The target is thioredoxin from Pezizomycotina.

Target sequence: MASSGVHNLQAHNSKADFDSARAETGTLMVVDFFATWCGPCKAIAPQVVKMSSTYPSARFYKIDVDEVPEVAQELSIRAMPTFVLFKDGQEVATVVGANPTALEAAIKQHV

Starting antibody Fv, with heavy (HC) and light (LC) chains each numbered sequentially: VH: QVQLVESGGGLVQPGGSLRLSCAASGFTFSKYAMSWVRQAPGKGLEWVSAIGLTNTYTYYADSVKGRFTISRDNSKNTLYLQMNSLRAEDTAVYYCARLLTDSDKDNGFDVWGQGTLVTVSS VL: QSALTQPASVSGSPGQSITISCTGTSSDVGRLYFVSWYQQHPGKAPKLMIYGDSNRPSGVSNRFSGSKSGNTASLTISGLQAGDEADYYCSSVTLLEVKFVFGTGTKVEIK

Predicted structure:
């Protein structure tokens, strides 16, 4: 799995793809939970893409909560955007809202 | 023909409750986020509330938090606003509006109803 | 409770151009993201004229154009016609949550 760019998990079997990506060890997984009607989600997106280039050892993913509701429900996503960070299959941080400073700080801490 | 029709407005005393409805037709309702926007007589537009594609994600202006509840029934193509603990300052025409959802650059309300008047008065 | 400032009125002669400004009032609440503009004739519902800062919906005249620079958005109406007399509102969204804000409104008069 490439360590640059933001991967969209909206394809068929996206729950299975999410579970497989989460199980990967040794690198930070950053997941952007978004919706197409969410203005703040759209506003922060270019900065998340830039972070994916700045932290190439981290794996970046995005999940549309309306296209893949089962993952969002499993993680109790209640607001957008929400970023959930995983390392070695474990949830290590959550950043709620379009807060690029807080998101980058969380990435730095766990990368 | 895309259409939104509000109903349920009327006269109510302070502290009372009303439930507004918005019937949608001419588009796939379940694929669009929806909003309520109000306008007090002679005043500007004020955003009230928004809801995602399901009842999971709801948002409110500070002035109505804890008093108003937005909801939707996708099987009936209907948006609702439950208004409790009404105050005189809630007097306004309430518009139902559809939010653009399919553009990287959207953030606008592209379809509006004609509004329903809510009057909160003794 | 508007965070976006507009002039109370703007006037022009038939055939001329006018510009309506929309300025945010704080960096966190009134910051402009994906500005939209609405036209409202007396007794009628608003109509979307511009979205995403500068895009026109189908059916809106190319006499209407939108732009944004810094914390100020502008709506320009060229070739003013009597039917352009109306109230105009800008709108934007905040970064930290899905929260919309409208401008104070501008009355356009044709003289």
């Amino acid at each position: 799995m490439a360590s640059s760019g933001v991967h969209n998990l909206q394809a068929h079997n996206s729950k299975a793809d999410f579970d497989s990506a989460r199980a990967e060890t040794g690198t930070l997984m950053v997941v952007d939970f978004f919706a197409t009607w969410c203005g703040p989600c759209k506003a922060i997106a270019p900065q998340v893409v830039k972070m994916s280039s700045t932290y190439p050892s981290a794996r970046f993913y995005k999940i549309d909560v309306d296209e893949v509701p089962e993952v969002a429900q499993e993680l109790s996503i209640r607001a957008m955007p929400t970023f959930v960070l995983f390392k070695d299959g474990q949830e290590v941080a959550t950043v709620v809202g379009a807060n690029p400073t807080a998101l980058e700080a969380a990435i730095k801490q766990h990368v | 023909q895309v259409q939104l029709v509000e109903s349920g407005g009327g006269l109510v005393q302070p502290g009372g409750s009303l439930r507004l409805s918005c019937a949608a037709s001419g588009f796939t309702f379940s694929k669009y986020a929806m909003s309520w926007v109000r306008q007090a007589p002679g005043k500007g537009l004020e955003w009230v509330s928004a809801i995602g594609l399901t009842n999971t994600y709801t948002y409110y202006a500070d002035s109505v938090k804890g008093r108003f509840t937005i909801s939707r029934d996708n099987s009936k193509n209907t948006l609702y606003l439950q208004m409790n603990s009404l105050r005189a300052e809630d007097t306004a025409v309430y518009y139902c509006a559809r939010l653009l959802t399919d553009s990287d650059k959207d953030n606008g309300f592209d379809v509006w109803g004609q509004g329903t008047l809510v009057t909160v008065s003794s | 409770q508007s965070a976006l400032t507009q002039p109370a009125s703007v006037s022009g002669s038939p055939g001329q151009s006018i510009t309506i400004s929309c300025t945010g009032t704080s960096s966190d609440v009134g910051r402009l993201y994906f500005v939209s503009w609405y036209q409202q004739h007396p007794g009628k519902a608003p109509k979307l004229m511009i979205y995403g800062d500068s895009n026109r919906p189908s059916g809106v005249s190319n006499r209407f154009s939108g732009s944004k620079s810094g914390n100020t958005a502008s709506l320009t109406i060229s070739g003013l016609q009597a039917g352009d007399e109306a109230d105009y509102y800008c709108s934007s969204v905040t970064l930290l949550e899905v929260k919309f804000v409208f401008g104070t409104g501008t009355k356009v008069e044709i003289k």

All structures and changes in binding described here are predicted, not measured.

## Mutant 1

Glutamate in place of HC Asp104, with methionine in place of LC Leu96, is predicted to be neutral. Either acid only grazes target Lys42, and the methionine gives up marginal contacts with target Gly97, Ala98 and Asn99. The starting sequence remains the working design.

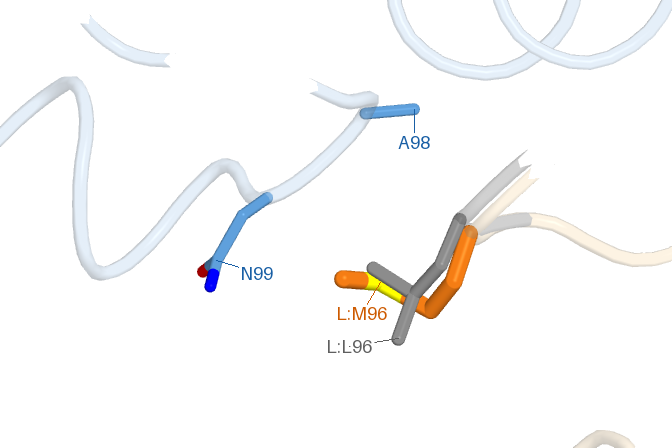
Methionine in place of LC Leu96 near Ala98 and Asn99, with the old side chain gray, the new one orange and target residues blue. The close-ups each come from a single predicted structure, whose polar contacts are dashed; the text goes by what most predictions agree on, which may be fewer bonds.

## Mutant 2

With serine in place of HC Thr101 and glutamate in place of HC Asp104, predicted affinity increases. The contacts do not explain why: serine loses threonine's packing against target Trp37, and glutamate still only brushes Lys42. Both changes enter the working design.

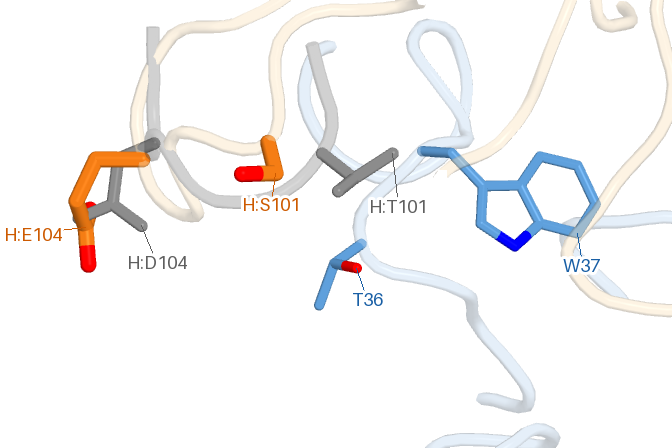
HC Ser101 and HC Glu104, with target Thr36 and Trp37.

## Mutant 3

Proline in place of HC Tyr57 and glutamate in place of LC Tyr33 make the modelled interaction much weaker. Proline keeps target Trp37 and Met80 but loses Val65 and Arg78, while glutamate hardly reaches Ala43. Removing broad aromatic surfaces from both chains probably accounts for the loss. The tyrosines stay.

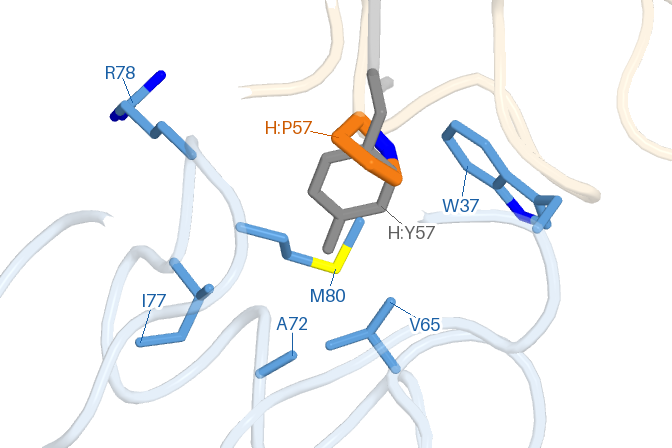
Proline in place of HC Tyr57, with target Trp37, Val65, Arg78 and Met80.

## Mutant 4

Isoleucine in place of HC Leu53, with tyrosine in place of LC Leu96, leaves predicted affinity about the same. Tyrosine gains a backbone hydrogen bond to target Ala98 and packs against Asn99. Isoleucine keeps Asp66 but loses Trp37, and LC Val93 leaves Pro40, so gains and losses may cancel. Neither change is kept.

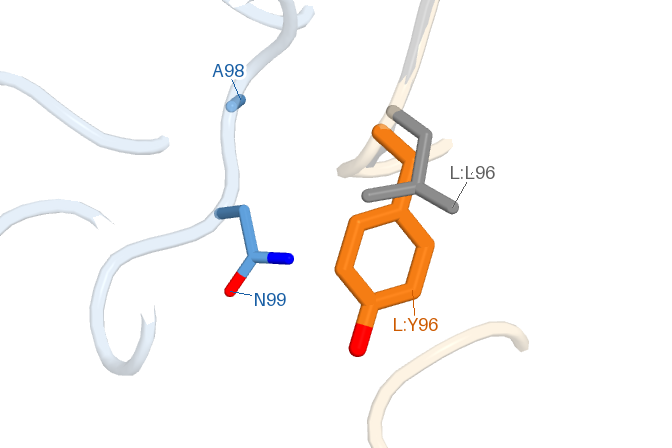
Tyrosine in place of LC Leu96, beside target Ala98 and Asn99.

## Mutant 5

Isoleucine in place of HC Leu99 and leucine in place of HC Asn107 are together predicted to be beneficial. HC 99 stays marginal, but leucine packs against target Trp37 and Lys42, where asparagine had no stable contact. A nonpolar side chain plausibly suits the indole ring and the lysine's hydrocarbon stem. HC Ser101 also settles against Thr36 and Trp37. Both changes carry forward.

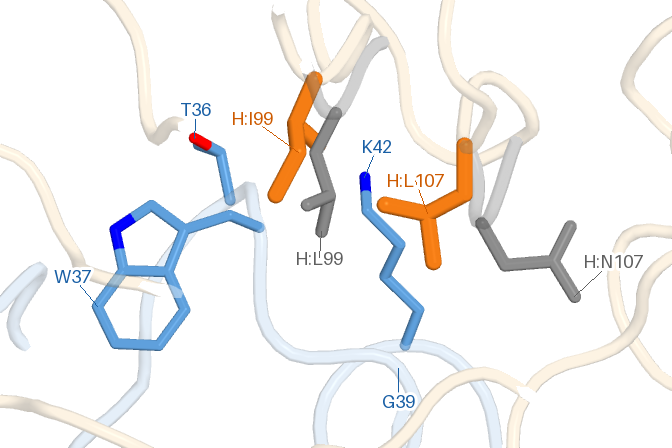
HC Ile99 and HC Leu107, with target Thr36, Trp37, Gly39 and Lys42.

## Mutant 6

With phenylalanine in place of HC Ser101 and glutamine in place of HC Glu104, predicted affinity decreases sharply. Phenylalanine keeps target Thr36 but loses Trp37, suggesting that the ring is too bulky here. Glutamine removes a negative charge and a faint contact with Lys62. The working design stands.

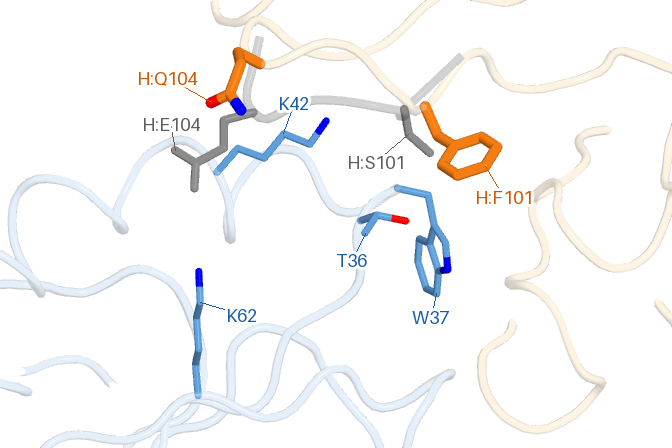
HC Phe101 and HC Gln104, with target Thr36, Trp37, Lys42 and Lys62.

## Mutant 7

The modelled interaction gets weaker with asparagine in place of HC Glu104 and valine in place of HC Leu107. Valine still meets target Lys42 but seems too short to reach Trp37, and asparagine loses the slight contact with Lys62. The hydrogen bond from HC Tyr57 to the target's Ile77 backbone also disappears. Both changes are dropped.

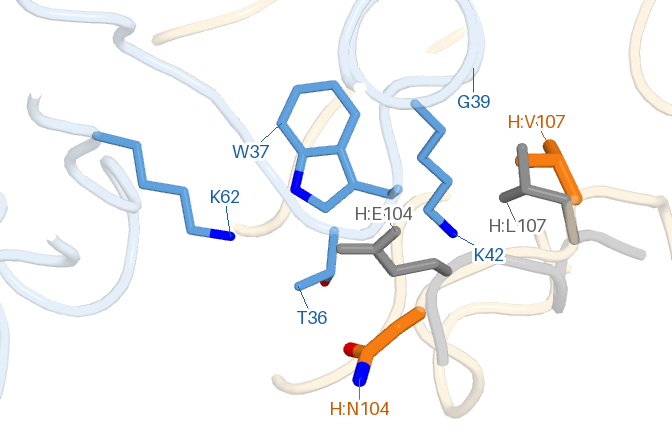
HC Asn104 and HC Val107, with target Trp37, Lys42 and Lys62.

## Mutant 8

Leucine in place of HC Tyr59, with threonine in place of HC Ser101, is predicted to be strongly deleterious. Both positions keep their packing partners, including target Trp37, though HC Leu107 loses Lys42. Leucine may cover the indole less well than tyrosine, but the contacts explain little of so large a loss. Neither change is retained.

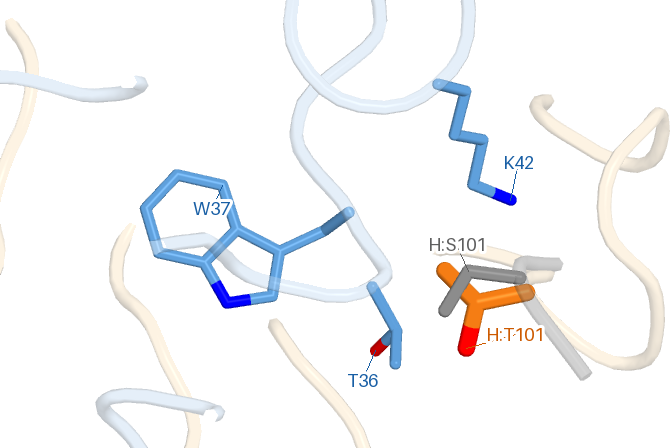
Threonine in place of HC Ser101, with target Thr36, Trp37 and Lys42.

## Mutant 9

Aspartate in place of HC Ala33 and phenylalanine in place of HC Leu107 greatly decrease predicted affinity. Both original residues pack against target Trp37, so a buried charge or an oversized ring could be disruptive. The mutant's placement is too uncertain to assign new contacts, and it is set aside.

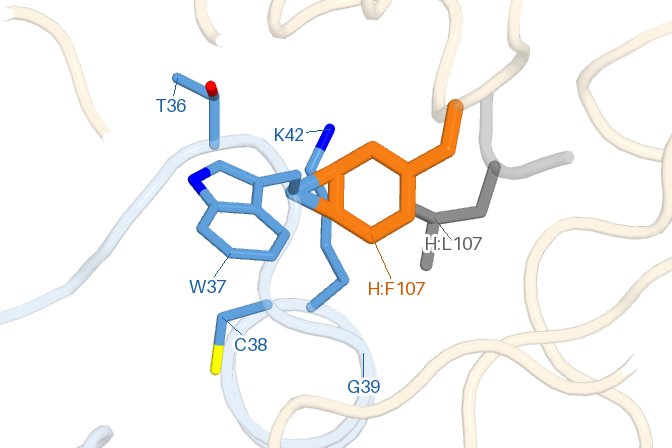
Phenylalanine in place of HC Leu107, with target Trp37, Lys42 and their neighbours.

## Mutant 10

Lysine in place of HC Asp102, with methionine in place of LC Leu96, makes the modelled interaction stronger. HC 102 has no lasting target contact before or after, and LC 96 still just brushes target Pro40. LC Leu95 gains packing against Ala43, but the cause of the improvement is unclear. Both changes join the working design.

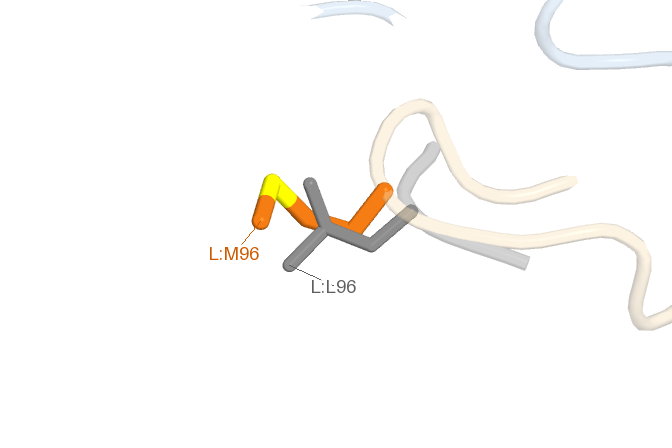
Methionine in place of LC Leu96, with no target residue close enough to draw.

## Mutant 11

Predicted affinity decreases with asparagine in place of HC Leu107 and isoleucine in place of LC Val93. Isoleucine adds target Pro40 to its contact with Gly39. Asparagine, however, loses Trp37 and Lys42, and HC Ser101 loses its packing and hydrogen bond with Thr36, which probably outweighs that gain. The pair is not kept.

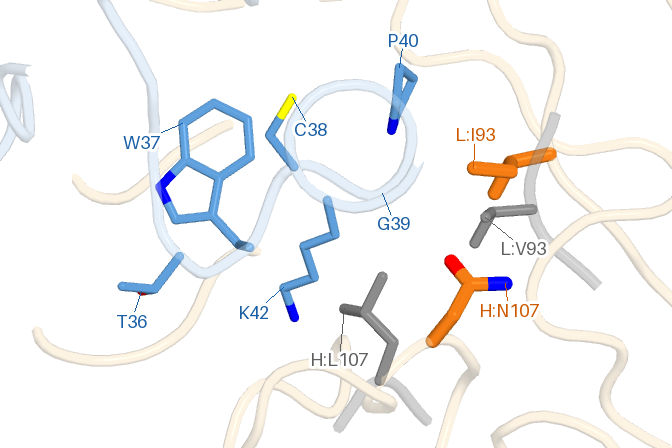
HC Asn107 and LC Ile93, with target Trp37, Gly39, Pro40 and Lys42.

## Mutant 12

Aspartate in place of HC Glu104 and asparagine in place of HC Leu107 are predicted to be deleterious. The shorter acid loses a salt bridge to target Lys62, and asparagine again gives up Trp37 and Lys42. New polar contacts, from HC Asp106 to Lys42 and HC Tyr59 to the Met80 backbone, apparently fail to compensate. The working design is unchanged.

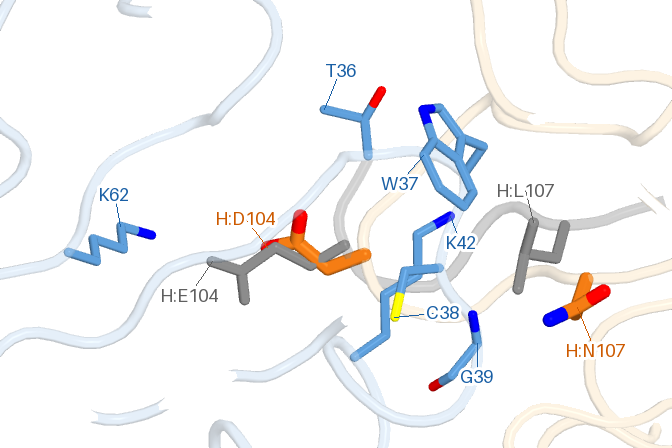
HC Asp104 and HC Asn107, with target Trp37, Gly39, Lys42 and Lys62.

## Mutant 13

With glycine in place of HC Ser103, aspartate in place of LC Val29 and isoleucine in place of LC Val93, predicted affinity increases. Glycine preserves the backbone hydrogen bond to target Lys42, isoleucine still rests on Gly39, and LC 29 stays clear of the target. HC Ser101 gains its own backbone bond to Lys42, perhaps because the loop is more flexible, though no single change can be credited. All three are adopted.

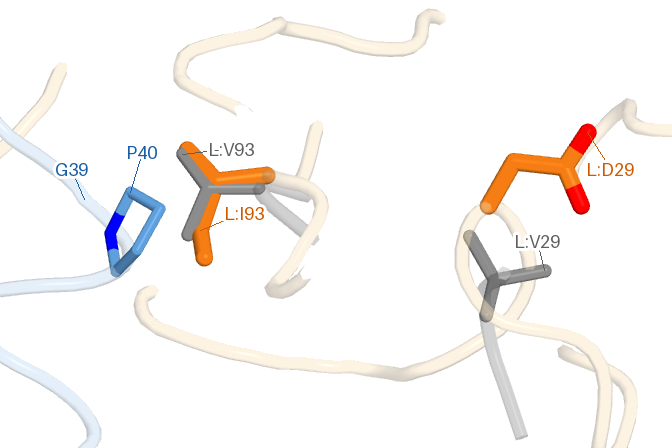
LC Ile93 and LC Asp29, with target Gly39 and Pro40.

## Mutant 14

Methionine in place of LC Leu95 and glycine in place of LC Glu97 weaken the modelled interaction. Methionine turns faint contacts with target Pro40 and Ala43 into packing, while LC 97 stays marginal, so the contacts do not account for the result. Both changes are discarded.

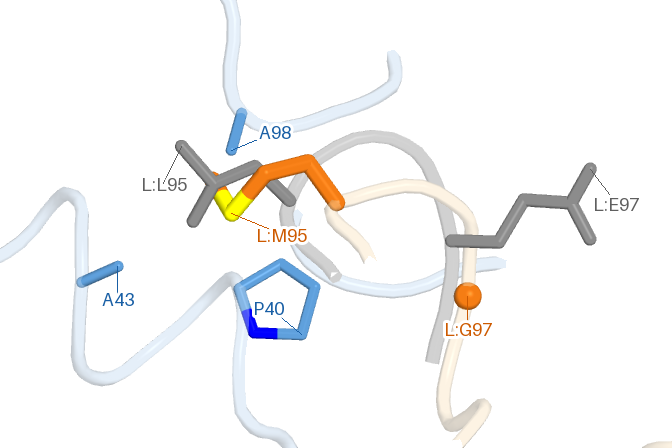
LC Met95 and LC Gly97, with target Pro40, Ala43 and Ala98.

## Mutant 15

Glutamine in place of HC Leu53, with proline in place of HC Asp106, is predicted to be highly deleterious. Glutamine adds a hydrogen bond to target Asp66, but HC Ser101 loses its backbone bond to Lys42. Proline, like aspartate, only skims that lysine, yet it removes a nearby negative charge and may distort the loop. Neither change carries forward.

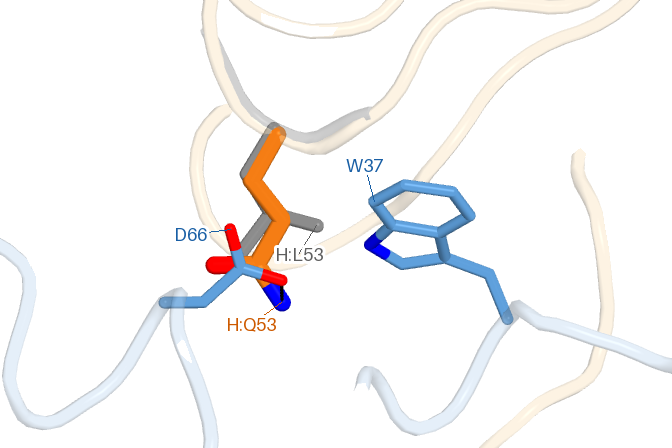
Glutamine in place of HC Leu53, with target Trp37 and Asp66.

## Mutant 16

Asparagine in place of HC Ser101, aspartate in place of HC Glu104 and glycine in place of HC Asp106 make the modelled interaction far weaker. Asparagine still packs against target Thr36 but loses Trp37 and the hydrogen bonds to Thr36 and Lys42, a likely source of the decline. HC 104 remains marginal, and glycine loses touch with Lys42. The working design stays as it is.

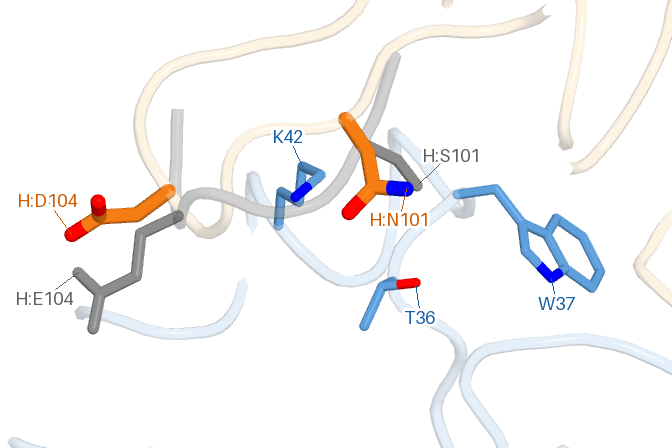
HC Asn101 and HC Asp104, with target Thr36, Trp37 and Lys42.

## What the predictions favor

Mutant 13 is the best design overall, with a confidently modelled interface and predicted binding far stronger than at the start.

Final sequence: VH: QVQLVESGGGLVQPGGSLRLSCAASGFTFSKYAMSWVRQAPGKGLEWVSAIGLTNTYTYYADSVKGRFTISRDNSKNTLYLQMNSLRAEDTAVYYCARILSKGEKDLGFDVWGQGTLVTVSS VL: QSALTQPASVSGSPGQSITISCTGTSSDDGRLYFVSWYQQHPGKAPKLMIYGDSNRPSGVSNRFSGSKSGNTASLTISGLQAGDEADYYCSSITLMEVKFVFGTGTKVEIK

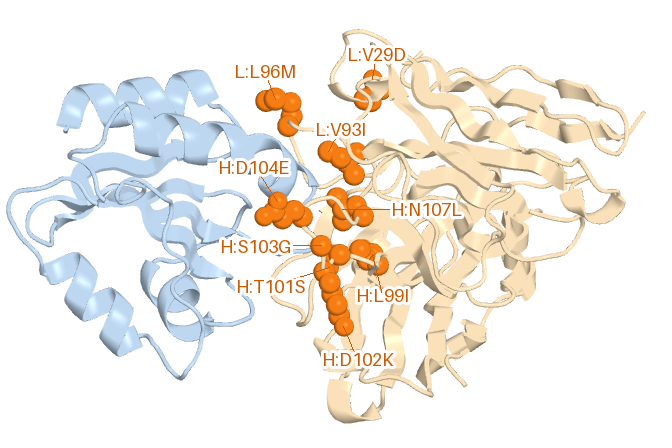
The final complex, with the target pale blue, the binder pale orange and changed side chains as orange spheres.

The interface centers on target Trp37. The predictions favor surrounding it with small, nonpolar HC Ala33, aromatic HC Tyr57 and HC Tyr59, and aliphatic HC Leu107 and LC Val98. HC Tyr57 also spans target Val65, Arg78 and Met80 and hydrogen bonds to the Ile77 backbone.

Target Thr36 and Lys42 appear to suit a compact HC loop, with serine at 101, backbone hydrogen bonds from 101 and 103, and a leucine at 107 that reaches both Trp37 and Lys42. The target's helical stretch from Gly39 to Ala43 takes nonpolar and aromatic cover from LC Ile93, LC Val98, LC Tyr33 and LC Phe34.

Because changes came in groups, the cautions are inferences. The predictions disfavor residues larger than serine at HC 101, shorter, polar or aromatic residues at HC 107, charge at HC 33, and loss of the interface tyrosines. They also favor keeping HC Glu104 and HC Asp106 near the target's lysines. An added peripheral contact does not by itself signal stronger predicted binding, especially when contacts with target Trp37 or Lys42 are lost.